# A helical minibinder on the surface of ComFB

The surface covered by this binder lies mostly on the C-terminal helices of ComFB, a late competence development protein from Eubacteriales. Exposed valine, isoleucine, leucine and phenylalanine side chains form a long nonpolar strip there, interspersed with serines, glutamines and charged residues. The starting design, a 94-residue minibinder, laid three helices against it.

Target sequence, possibly one domain of the protein: MLINMMEHYVDERLSELLKDYNCCKCEVCLEDMKAFSLNRLPPKYVSTVNGQVFTRIKQELESQPSVDLDVAVIQAIQHISAKPRHD

Starting binder sequence: AEEEREEAREEIKEFIEIIEEALEEAEKNQEQDEEILKKTIEKFIKQQKGKGNKEQRKKFVKLIIKSVKKTLKKIKETKKELYELIKELKKAIA

The two are predicted to dock like this:
């Protein structure tokens, strides 16, 4: 099955980083944060289990991709939390 | 039973190869932590120019620095853990 691993990385990283942020974490804000992040990160499409393992290890061990993920997610939290779409 | 053990050995060998290949590629692409941190901060500051007030920009830069430093440290710890895992897996199939 074809999947974009970056969606999982963003979900995981949002979950980790949001623990340190005092902001709205409702479904609308989380989806906006995810969309903002994904639009600033390269997709990582894989179609096999071995491809998923290989891709995840590279993502977690390579400094620049890991830092790029951090920056994109932090910028997403900052951007969305400053202007929530809900009441 | 022997067939099941040999299939397990082959799966473990394949897993070791995937991990080793990913580690090798990650090490080839690794820049120095100081250079990555510096480049990240410089890029971020340029993107923030003229946005928001000075105090907000300062706070955000501090958050980026903290997060990036923690991530770079975790990468080093994870590499150590994967090398130990490979060692144990190779021992189990020896």
């Amino acid at each position: 099955m074809l999947i974009n691993m970056m969606e999982h990385y963003v979900d995981e990283r949002l979950s980790e980083l949001l623990k340190d942020y005092n902001c709205c974490k409702c479904e609308v804000c989380l989806e906006d944060m995810k969309a903002f992040s994904l639009n600033r990160l390269p997709p990582k499409y894989v179609s096999t289990v071995n491809g998923q393992v290989f891709t995840r290890i590279k993502q977690e061990l390579e400094s620049q991709p890991s830092v790029d993920l951090d920056v994109a997610v932090i910028q997403a939290i900052q951007h969305i939390s400053a202007k929530p779409r809900h009441d | 039973a022997e067939e099941e053990r040999e299939e397990a050995r082959e799966e473990i060998k394949e897993f070791i190869e995937i991990i080793e290949e990913a580690l090798e590629e990650a090490e080839k692409n690794q820049e120095q932590d100081e250079e990555i941190l510096k480049k990240t901060i410089e890029k971020f500051i340029k993107q923030q120019k003229g946005k928001g007030n000075k105090e907000q920009r300062k706070k955000f830069v501090k958050l980026i620095i903290k997060s990036v430093k923690k991530t770079l440290k975790k990468i080093k710890e994870t590499k150590k853990e994967l090398y130990e895992l490979i060692k144990e897996l190779k021992k189990a199939i020896a």

Binder helix 1 covered target Val53, Phe54 and Ile57, helix 2 met target Val67 and Gln75, and helix 3 ran from target Gln78 back to Leu61. All structures and binding effects described here are computed estimates that only experiments could confirm.

Every substitution was made in the binder. Each mutant was built from, and compared with, the best design up to that point, called the template.

## The middle of helix 3 and the surrounding positions

The first mutant, L72K, placed a charged side chain in helix 3, where Leu72 had rested against target Ser63 and Val67. Affinity was expected to stay about the same. Lys72 made no lasting contact with the target. Nearby, binder Thr71 lost its hydrogen bond to target Asp70 but met Val67, and binder Ser67 settled against Asp70. These adjustments may have offset the missing leucine. The starting design remained the template.

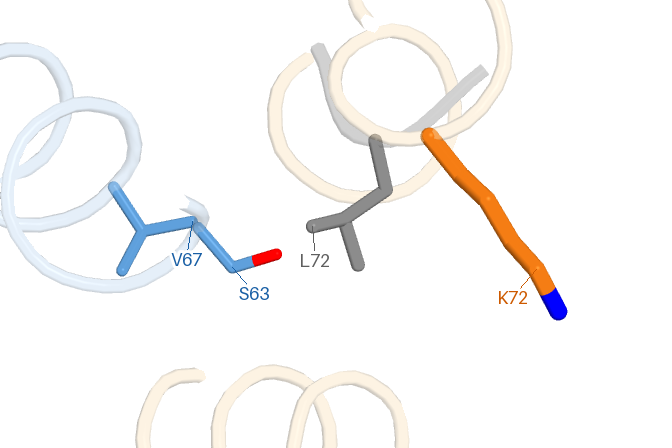
L72K is shown beside target Ser63 and Val67, with the old side chain gray, the new one orange and target residues blue, as in all the close-ups. In every panel, a dashed line is a polar contact in that particular model; some don't hold up in repeat predictions, and the text doesn't count them.

S67V removed the helix 3 hydroxyl with which binder Ser67 hydrogen-bonded to target Asp70. The calculation showed no real preference, and the template was kept. The valine lay against target Leu17, Asp70 and Ile74, so added nonpolar contact probably made up for the lost bond.

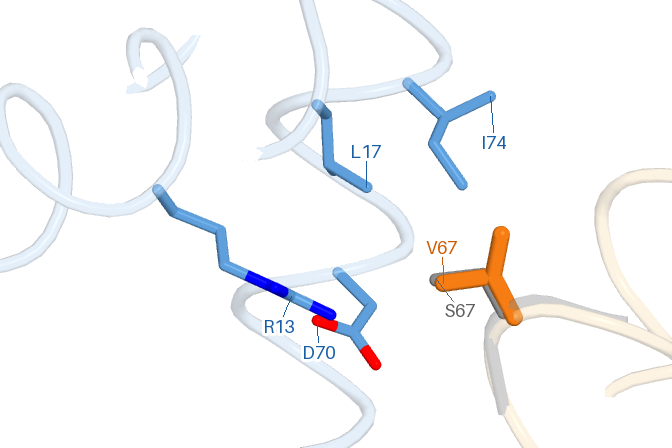
S67V is shown among target Arg13, Leu17, Asp70 and Ile74.

F44N/I75L altered two helices. Phe44 in helix 2 had leaned on target Gln75, and Ile75 in helix 3 on target Leu61 and Ser63. The pair was expected to reduce affinity and was set aside. Asn44 hydrogen-bonded to target Gln75, while Leu75 kept the isoleucine's partners and added target Glu60 and Ser66. Losing the aromatic ring may have outweighed these gains, but neither substitution was tested alone.

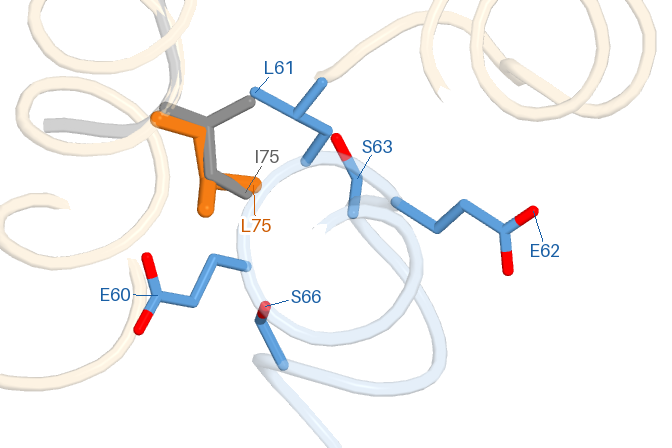
I75L is shown with target Glu60, Leu61, Glu62, Ser63 and Ser66.

In the loop after helix 1, Q30Y replaced a glutamine that hydrogen-bonded to target Ser63. Predicted affinity hardly moved, so the template stood. Tyr30 found no regular partner on the target, suggesting that the original bond contributed little, as is common where water competes for polar groups.

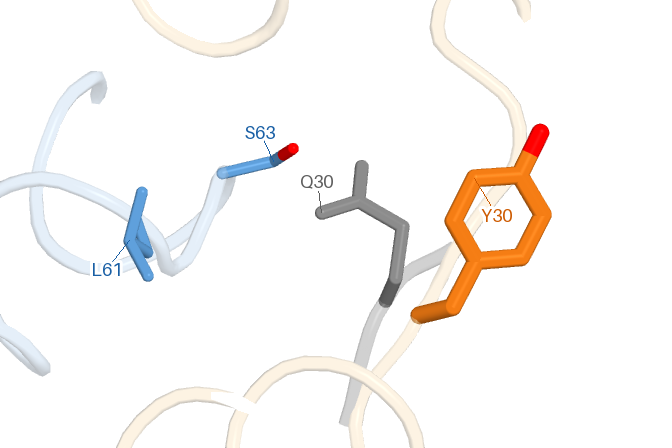
Q30Y is shown near target Leu61 and Ser63.

E21L/S67V combined the earlier exchange of Ser67, the binder's link to target Asp70, with replacement of Glu21, which lay against target Phe54 from helix 1. The calculation rated this mutant about level with the template, and it was not retained. Leu21 still touched target Phe54, and the new valine again met target Leu17, Asp70 and Ile74. Since S67V alone was neutral, leucine apparently offered little beyond what the glutamate's methylene groups already supplied.

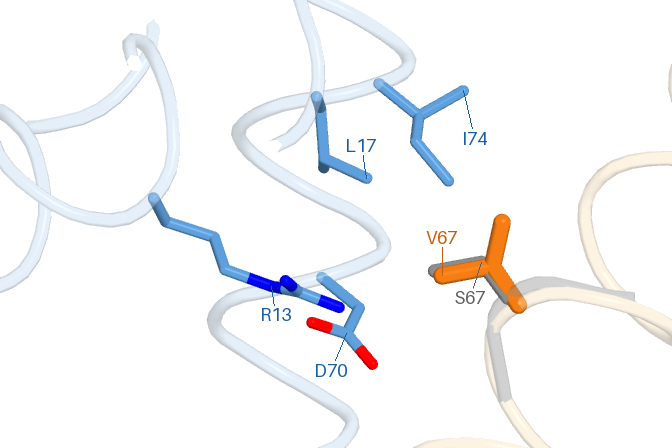
S67V, from the double mutant, is shown with target Arg13, Leu17, Asp70 and Ile74.

T71H introduced an imidazole ring in helix 3, where Thr71 touched target Ser66 and hydrogen-bonded to Asp70. It was disfavored by the calculation and dropped. His71 preserved both interactions and also pressed against target Asp70, so the contacts alone did not explain the result. The ring may have been too bulky for this site.

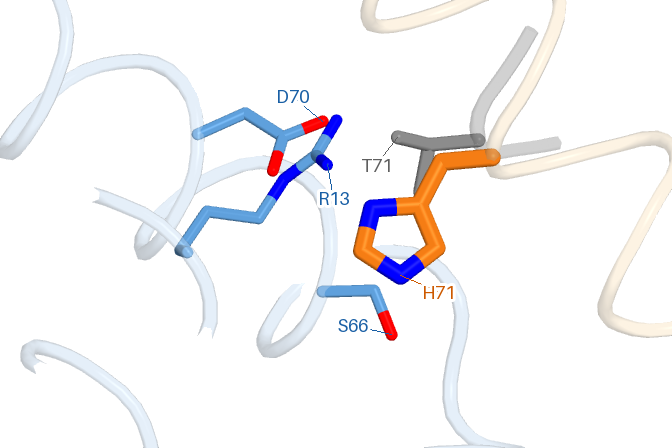
T71H is shown with target Arg13, Ser66 and Asp70.

## The patch around target Ile57, Leu61 and Ser63

I75T put a smaller, polar side chain in place of binder Ile75, which spanned target Leu61 and Ser63. The substitution was expected to reduce affinity sharply and was discarded. Thr75 still touched target Leu61 but no longer reached Ser63. Threonine shares isoleucine's branched shape, but it probably covered too little of the patch and held its hydroxyl too far back to help.

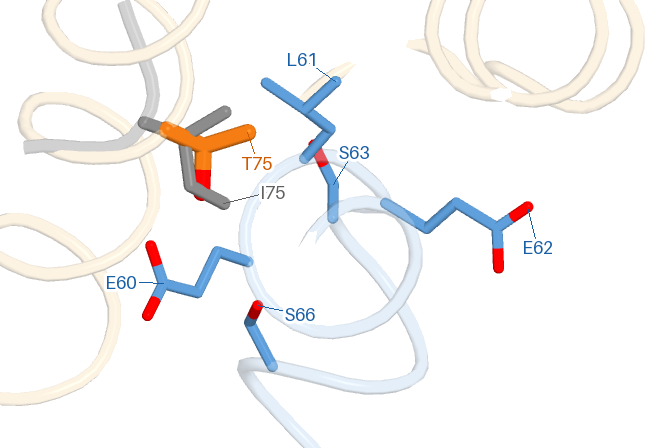
I75T is shown facing target Glu60, Leu61, Glu62, Ser63 and Ser66.

I75K replaced the same isoleucine, over target Leu61 and Ser63, with a long, positively charged residue. This mutant was expected to enhance affinity and became the template. Lys75 kept contact with both target residues and added a hydrogen bond to Ser63. Lysine has a hydrocarbon stem and a polar tip, and the likely advantage was that one side chain could both cover the leucine and bond to the serine. Nearby target Glu60 and Glu62 may also have suited its charge.

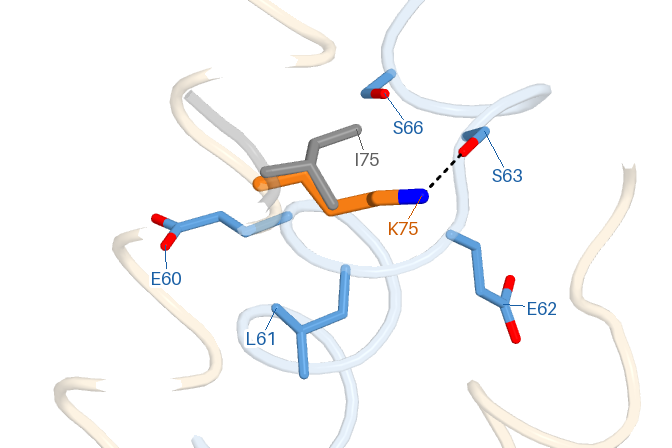
I75K is shown facing target Glu60, Leu61, Glu62, Ser63 and Ser66.

I19S/L82Y changed two residues that converged on target Ile57: Ile19 in helix 1, and Leu82 in helix 3, which also touched target Leu61. The calculation favored the pair, and both substitutions joined Lys75 in the template. Ser19 only grazed target Val53 and Ile57, whereas Tyr82 lay against Ile57 and hydrogen-bonded to Glu60. Binder Leu23 gained contact with target Ile57, and binder Lys79 met target Leu61 as binder Ala26 left it. The smaller serine may have made room for the ring, although the contribution of each substitution could not be separated.

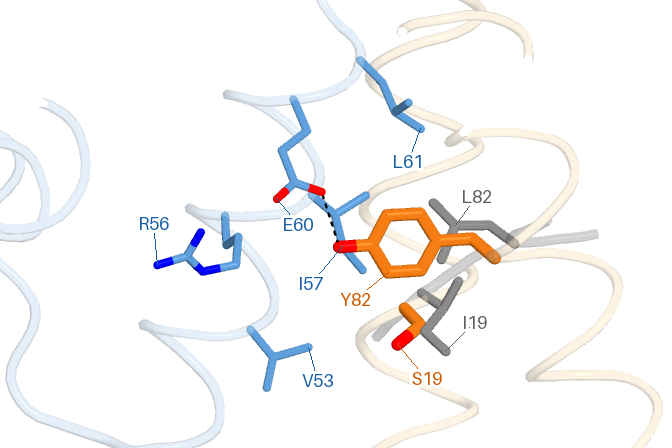
L82Y and I19S are shown with target Val53, Arg56, Ile57, Glu60 and Leu61.

I18F enlarged a helix 1 residue that sat against target Asn50, Val53 and Phe54. A reduction in affinity was expected, and Ile18 was kept. Phe18 instead met target Phe54, Ile57 and Lys58. Binder Ala22 lost target Phe54 and Ile57, and binder Leu23 also lost Ile57. New contacts from binder Phe15, Ala26 and Lys75 evidently did not compensate. The ring seemed to have shifted helix 1 out of a close fit.

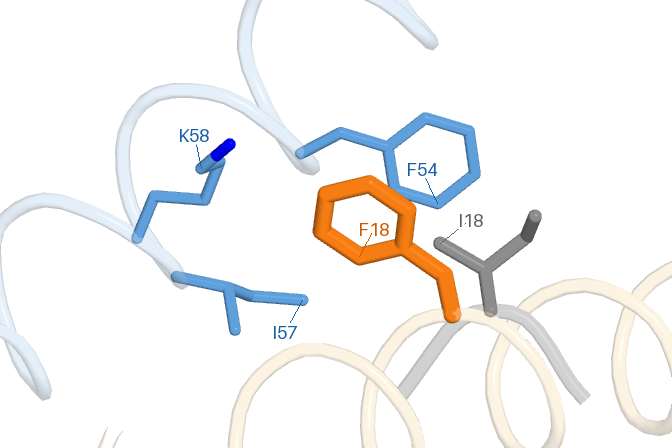
I18F is shown with target Phe54, Ile57 and Lys58, with the old binder superimposed on the new pose.

## Along helix 3

K74R exchanged one positive residue for another at a position where Lys74 had no persistent target contact. The calculation was indifferent, and the template was unchanged. Arg74 likewise stayed clear of the target, which probably left its guanidinium group nothing to contribute.

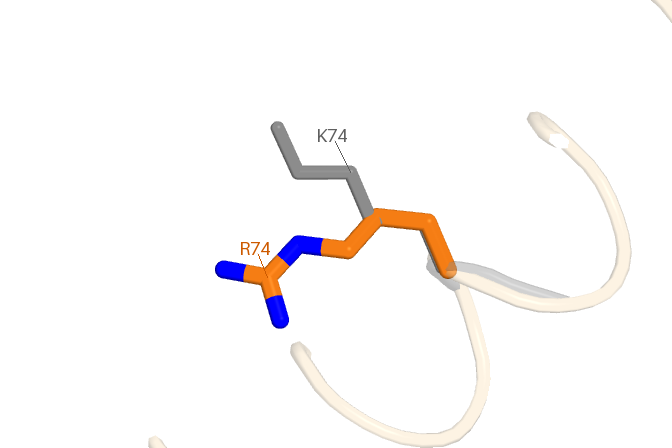
K74R is shown alone, with no target residue close enough to be drawn.

V68I added a methylene group to binder Val68, which rested on target Val67. Little change in affinity was expected, and the valine stayed. Ile68 touched the same target residue and no other, suggesting that the site had room for the extra carbon but little use for it.

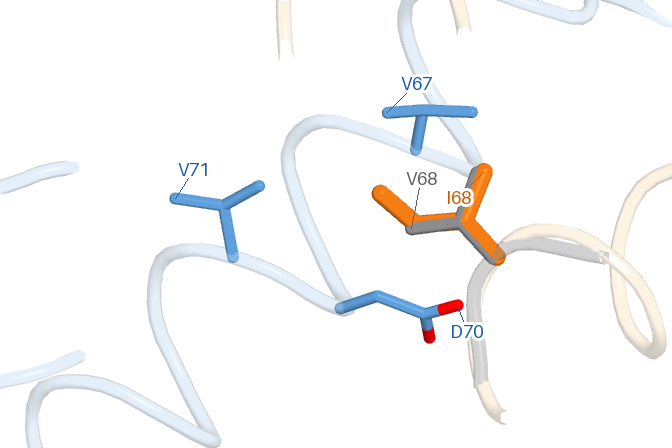
V68I is shown with target Val67, Asp70 and Val71.

Y82M substituted a flexible, nonpolar chain for binder Tyr82, which covered target Ile57 and hydrogen-bonded to Glu60. The calculation strongly disfavored this mutant, and it was rejected. Met82 retained contact with target Ile57 but lost the bond to Glu60. Binder Leu23 also parted from target Ile57, and binder Lys79 from target Leu61. With Ser19 present, tyrosine thus appeared important, probably both for its hydroxyl and for a rigid ring that steadied its neighbors.

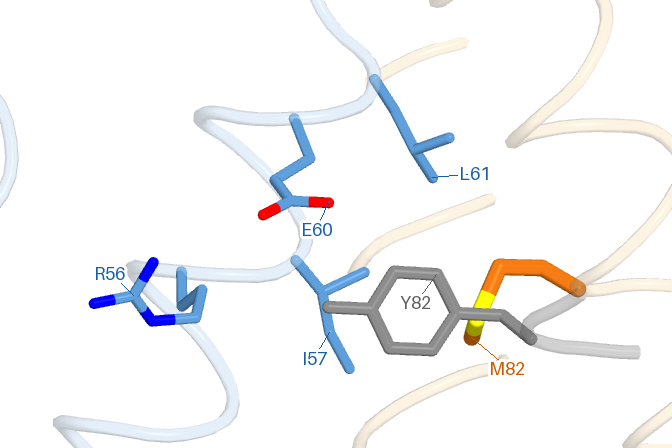
Y82M is shown with target Arg56, Ile57, Glu60 and Leu61.

## The region of target Tyr21 and Gln78, and other sites

F60W expanded the aromatic ring in helix 3 that contacted target Tyr21 and Gln78. Affinity was expected to be essentially unaltered, so Phe60 remained. Trp60 kept both partners and extended to target Ile74 and Ile77. The site evidently accepted a larger ring, but the contacts did not reveal why the wider coverage brought no gain.

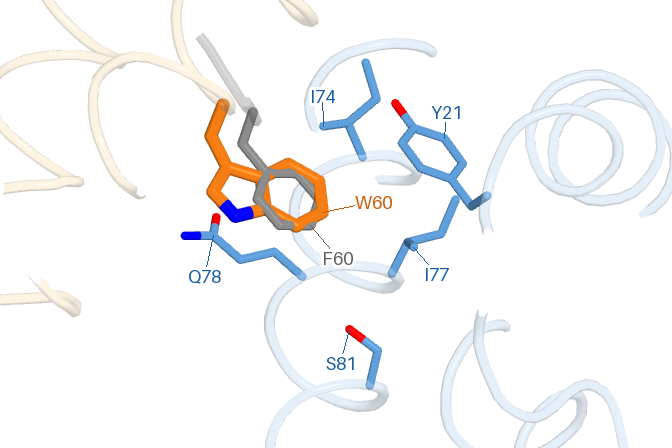
F60W is shown among target Tyr21, Ile74, Ile77, Gln78 and Ser81.

E31R reversed the charge of a binder loop residue that only brushed target Gln64. The calculation disfavored it, and it was not carried forward. Arg31 had equally faint contact with target Gln64, while binder Gln30 gained hydrogen bonds to target Ser63 and the backbone of Leu61. At the far end, binder Lys59 and Phe60 lost target Tyr21, and binder Leu63 lost target Ile74. The binder may have rocked toward the loop, though the arginine's own contacts offered no explanation.

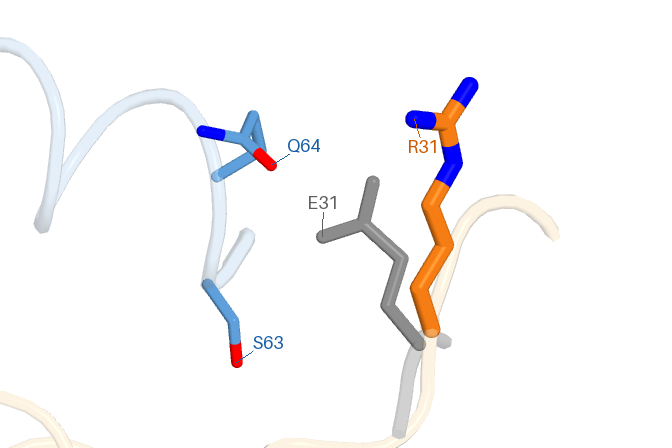
E31R is shown near target Ser63 and Gln64.

F60L put an aliphatic side chain in place of the binder ring that touched target Tyr21 and Gln78. This was expected to reduce affinity, and the template was retained. Leu60 reached only target Gln78. Binder Lys59 also lost target Tyr21, binder Leu63 lost Ile74, and binder Gln48 lost its bond to Gln78, although binder Thr71 moved against target Asp70. Together with the neutral tryptophan, this suggested that position 60 needed a broad aromatic side chain to reach the tyrosine.

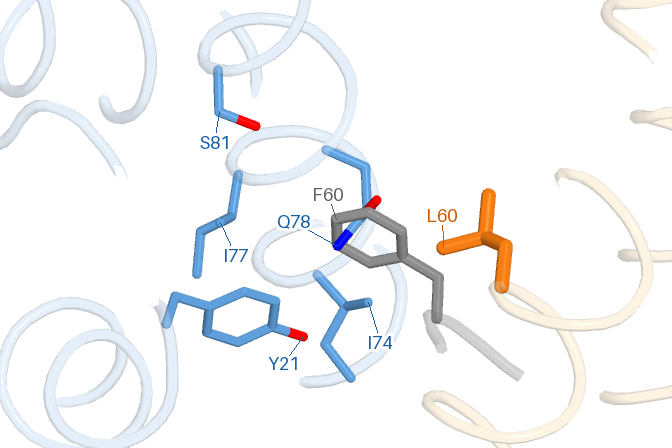
F60L is shown among target Tyr21, Ile74, Ile77, Gln78 and Ser81.

L72F placed a ring where binder Leu72 met target Ser63 and Val67. The calculation neither favored nor disfavored it, leaving the template as it was. Phe72 made the same contacts as leucine. Because lysine had also been tolerated in the starting design, this position seemed to demand little of its side chain.

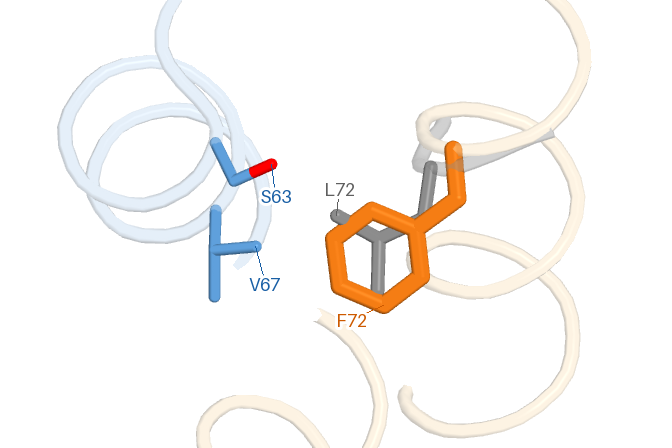
L72F is shown beside target Ser63 and Val67.

Q48L removed the helix 2 amide with which Gln48 hydrogen-bonded to target Gln78. Affinity was expected to fall, so the glutamine was preserved. Leu48 did not engage the target consistently, and binder Lys59 slipped away from target Tyr21. The hydrogen bond, which leucine cannot form, probably helped to secure this end of the interface.

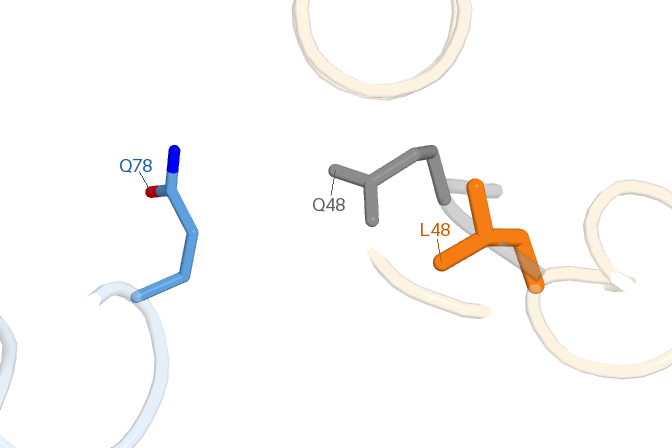
Q48L is shown near target Gln78.

F44L/I64L altered two binder residues that shared target Ile74. Phe44 in helix 2 also contacted target Gln75, and Ile64 in helix 3 touched target Val71. The combination was disfavored by the calculation and was not adopted. Leu64 kept the isoleucine's partners, but Leu44 only skimmed target Val71 and Gln75. Binder Phe60 and Thr71 gained target Gln75 and Asp70, respectively, while the binder's contacts with target Tyr21 and its bond to Gln78 disappeared. Loss of the ring was a plausible cause, as in F44N/I75L, but neither mutant isolated it.

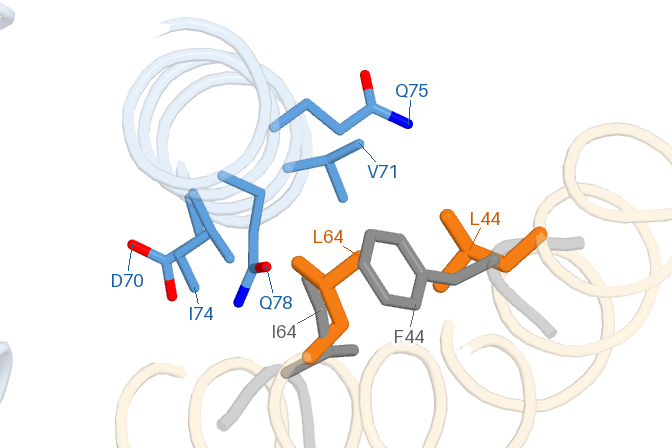
I64L and F44L are shown with target Asp70, Val71, Ile74, Gln75 and Gln78.

## The interface as a whole

The best design overall was I19S/I75K/L82Y. It was expected to enhance affinity greatly over the starting design, and its interface was predicted with confidence.

Final binder sequence: AEEEREEAREEIKEFIEISEEALEEAEKNQEQDEEILKKTIEKFIKQQKGKGNKEQRKKFVKLIIKSVKKTLKKKKETKKEYYELIKELKKAIA

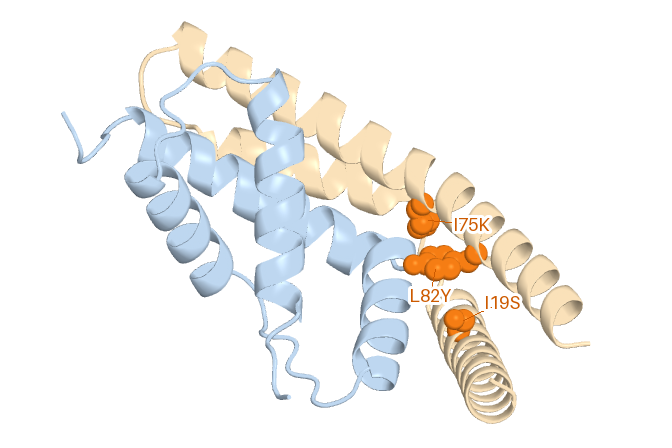
The whole final complex is shown with the target pale blue, the binder pale orange and the side chains that differ from the start as orange spheres.

On target Ile57, Glu60, Leu61 and Ser63, the predictions favored side chains that combined a nonpolar body with a hydrogen-bonding tip. Binder Lys75 covered Leu61 and bonded to Ser63, while binder Tyr82, introduced with Ser19, covered Ile57 and bonded to Glu60. The largest predicted losses came from threonine at 75 and methionine at 82.

At the opposite end, the calculation favored an aromatic residue at binder position 60, against target Tyr21, and glutamine at 48, bonded to target Gln78. Retaining binder Phe44 and Ile64 over target Ile74 also appeared preferable, although the evidence came only from double mutants. Elsewhere, it preferred the compact, branched Ile18 against target Val53 and Phe54, and Thr71 beside target Asp70. Binder positions 21, 30, 67, 68, 72 and 74 tolerated the replacements tried, without predicted benefit.

The predictions argued against putting phenylalanine at binder position 18 or histidine at 71, against leucine at 48 or 60, and against reversing the charge at 31. They favored a binder that covered the nonpolar strip closely and reached its partners at both ends.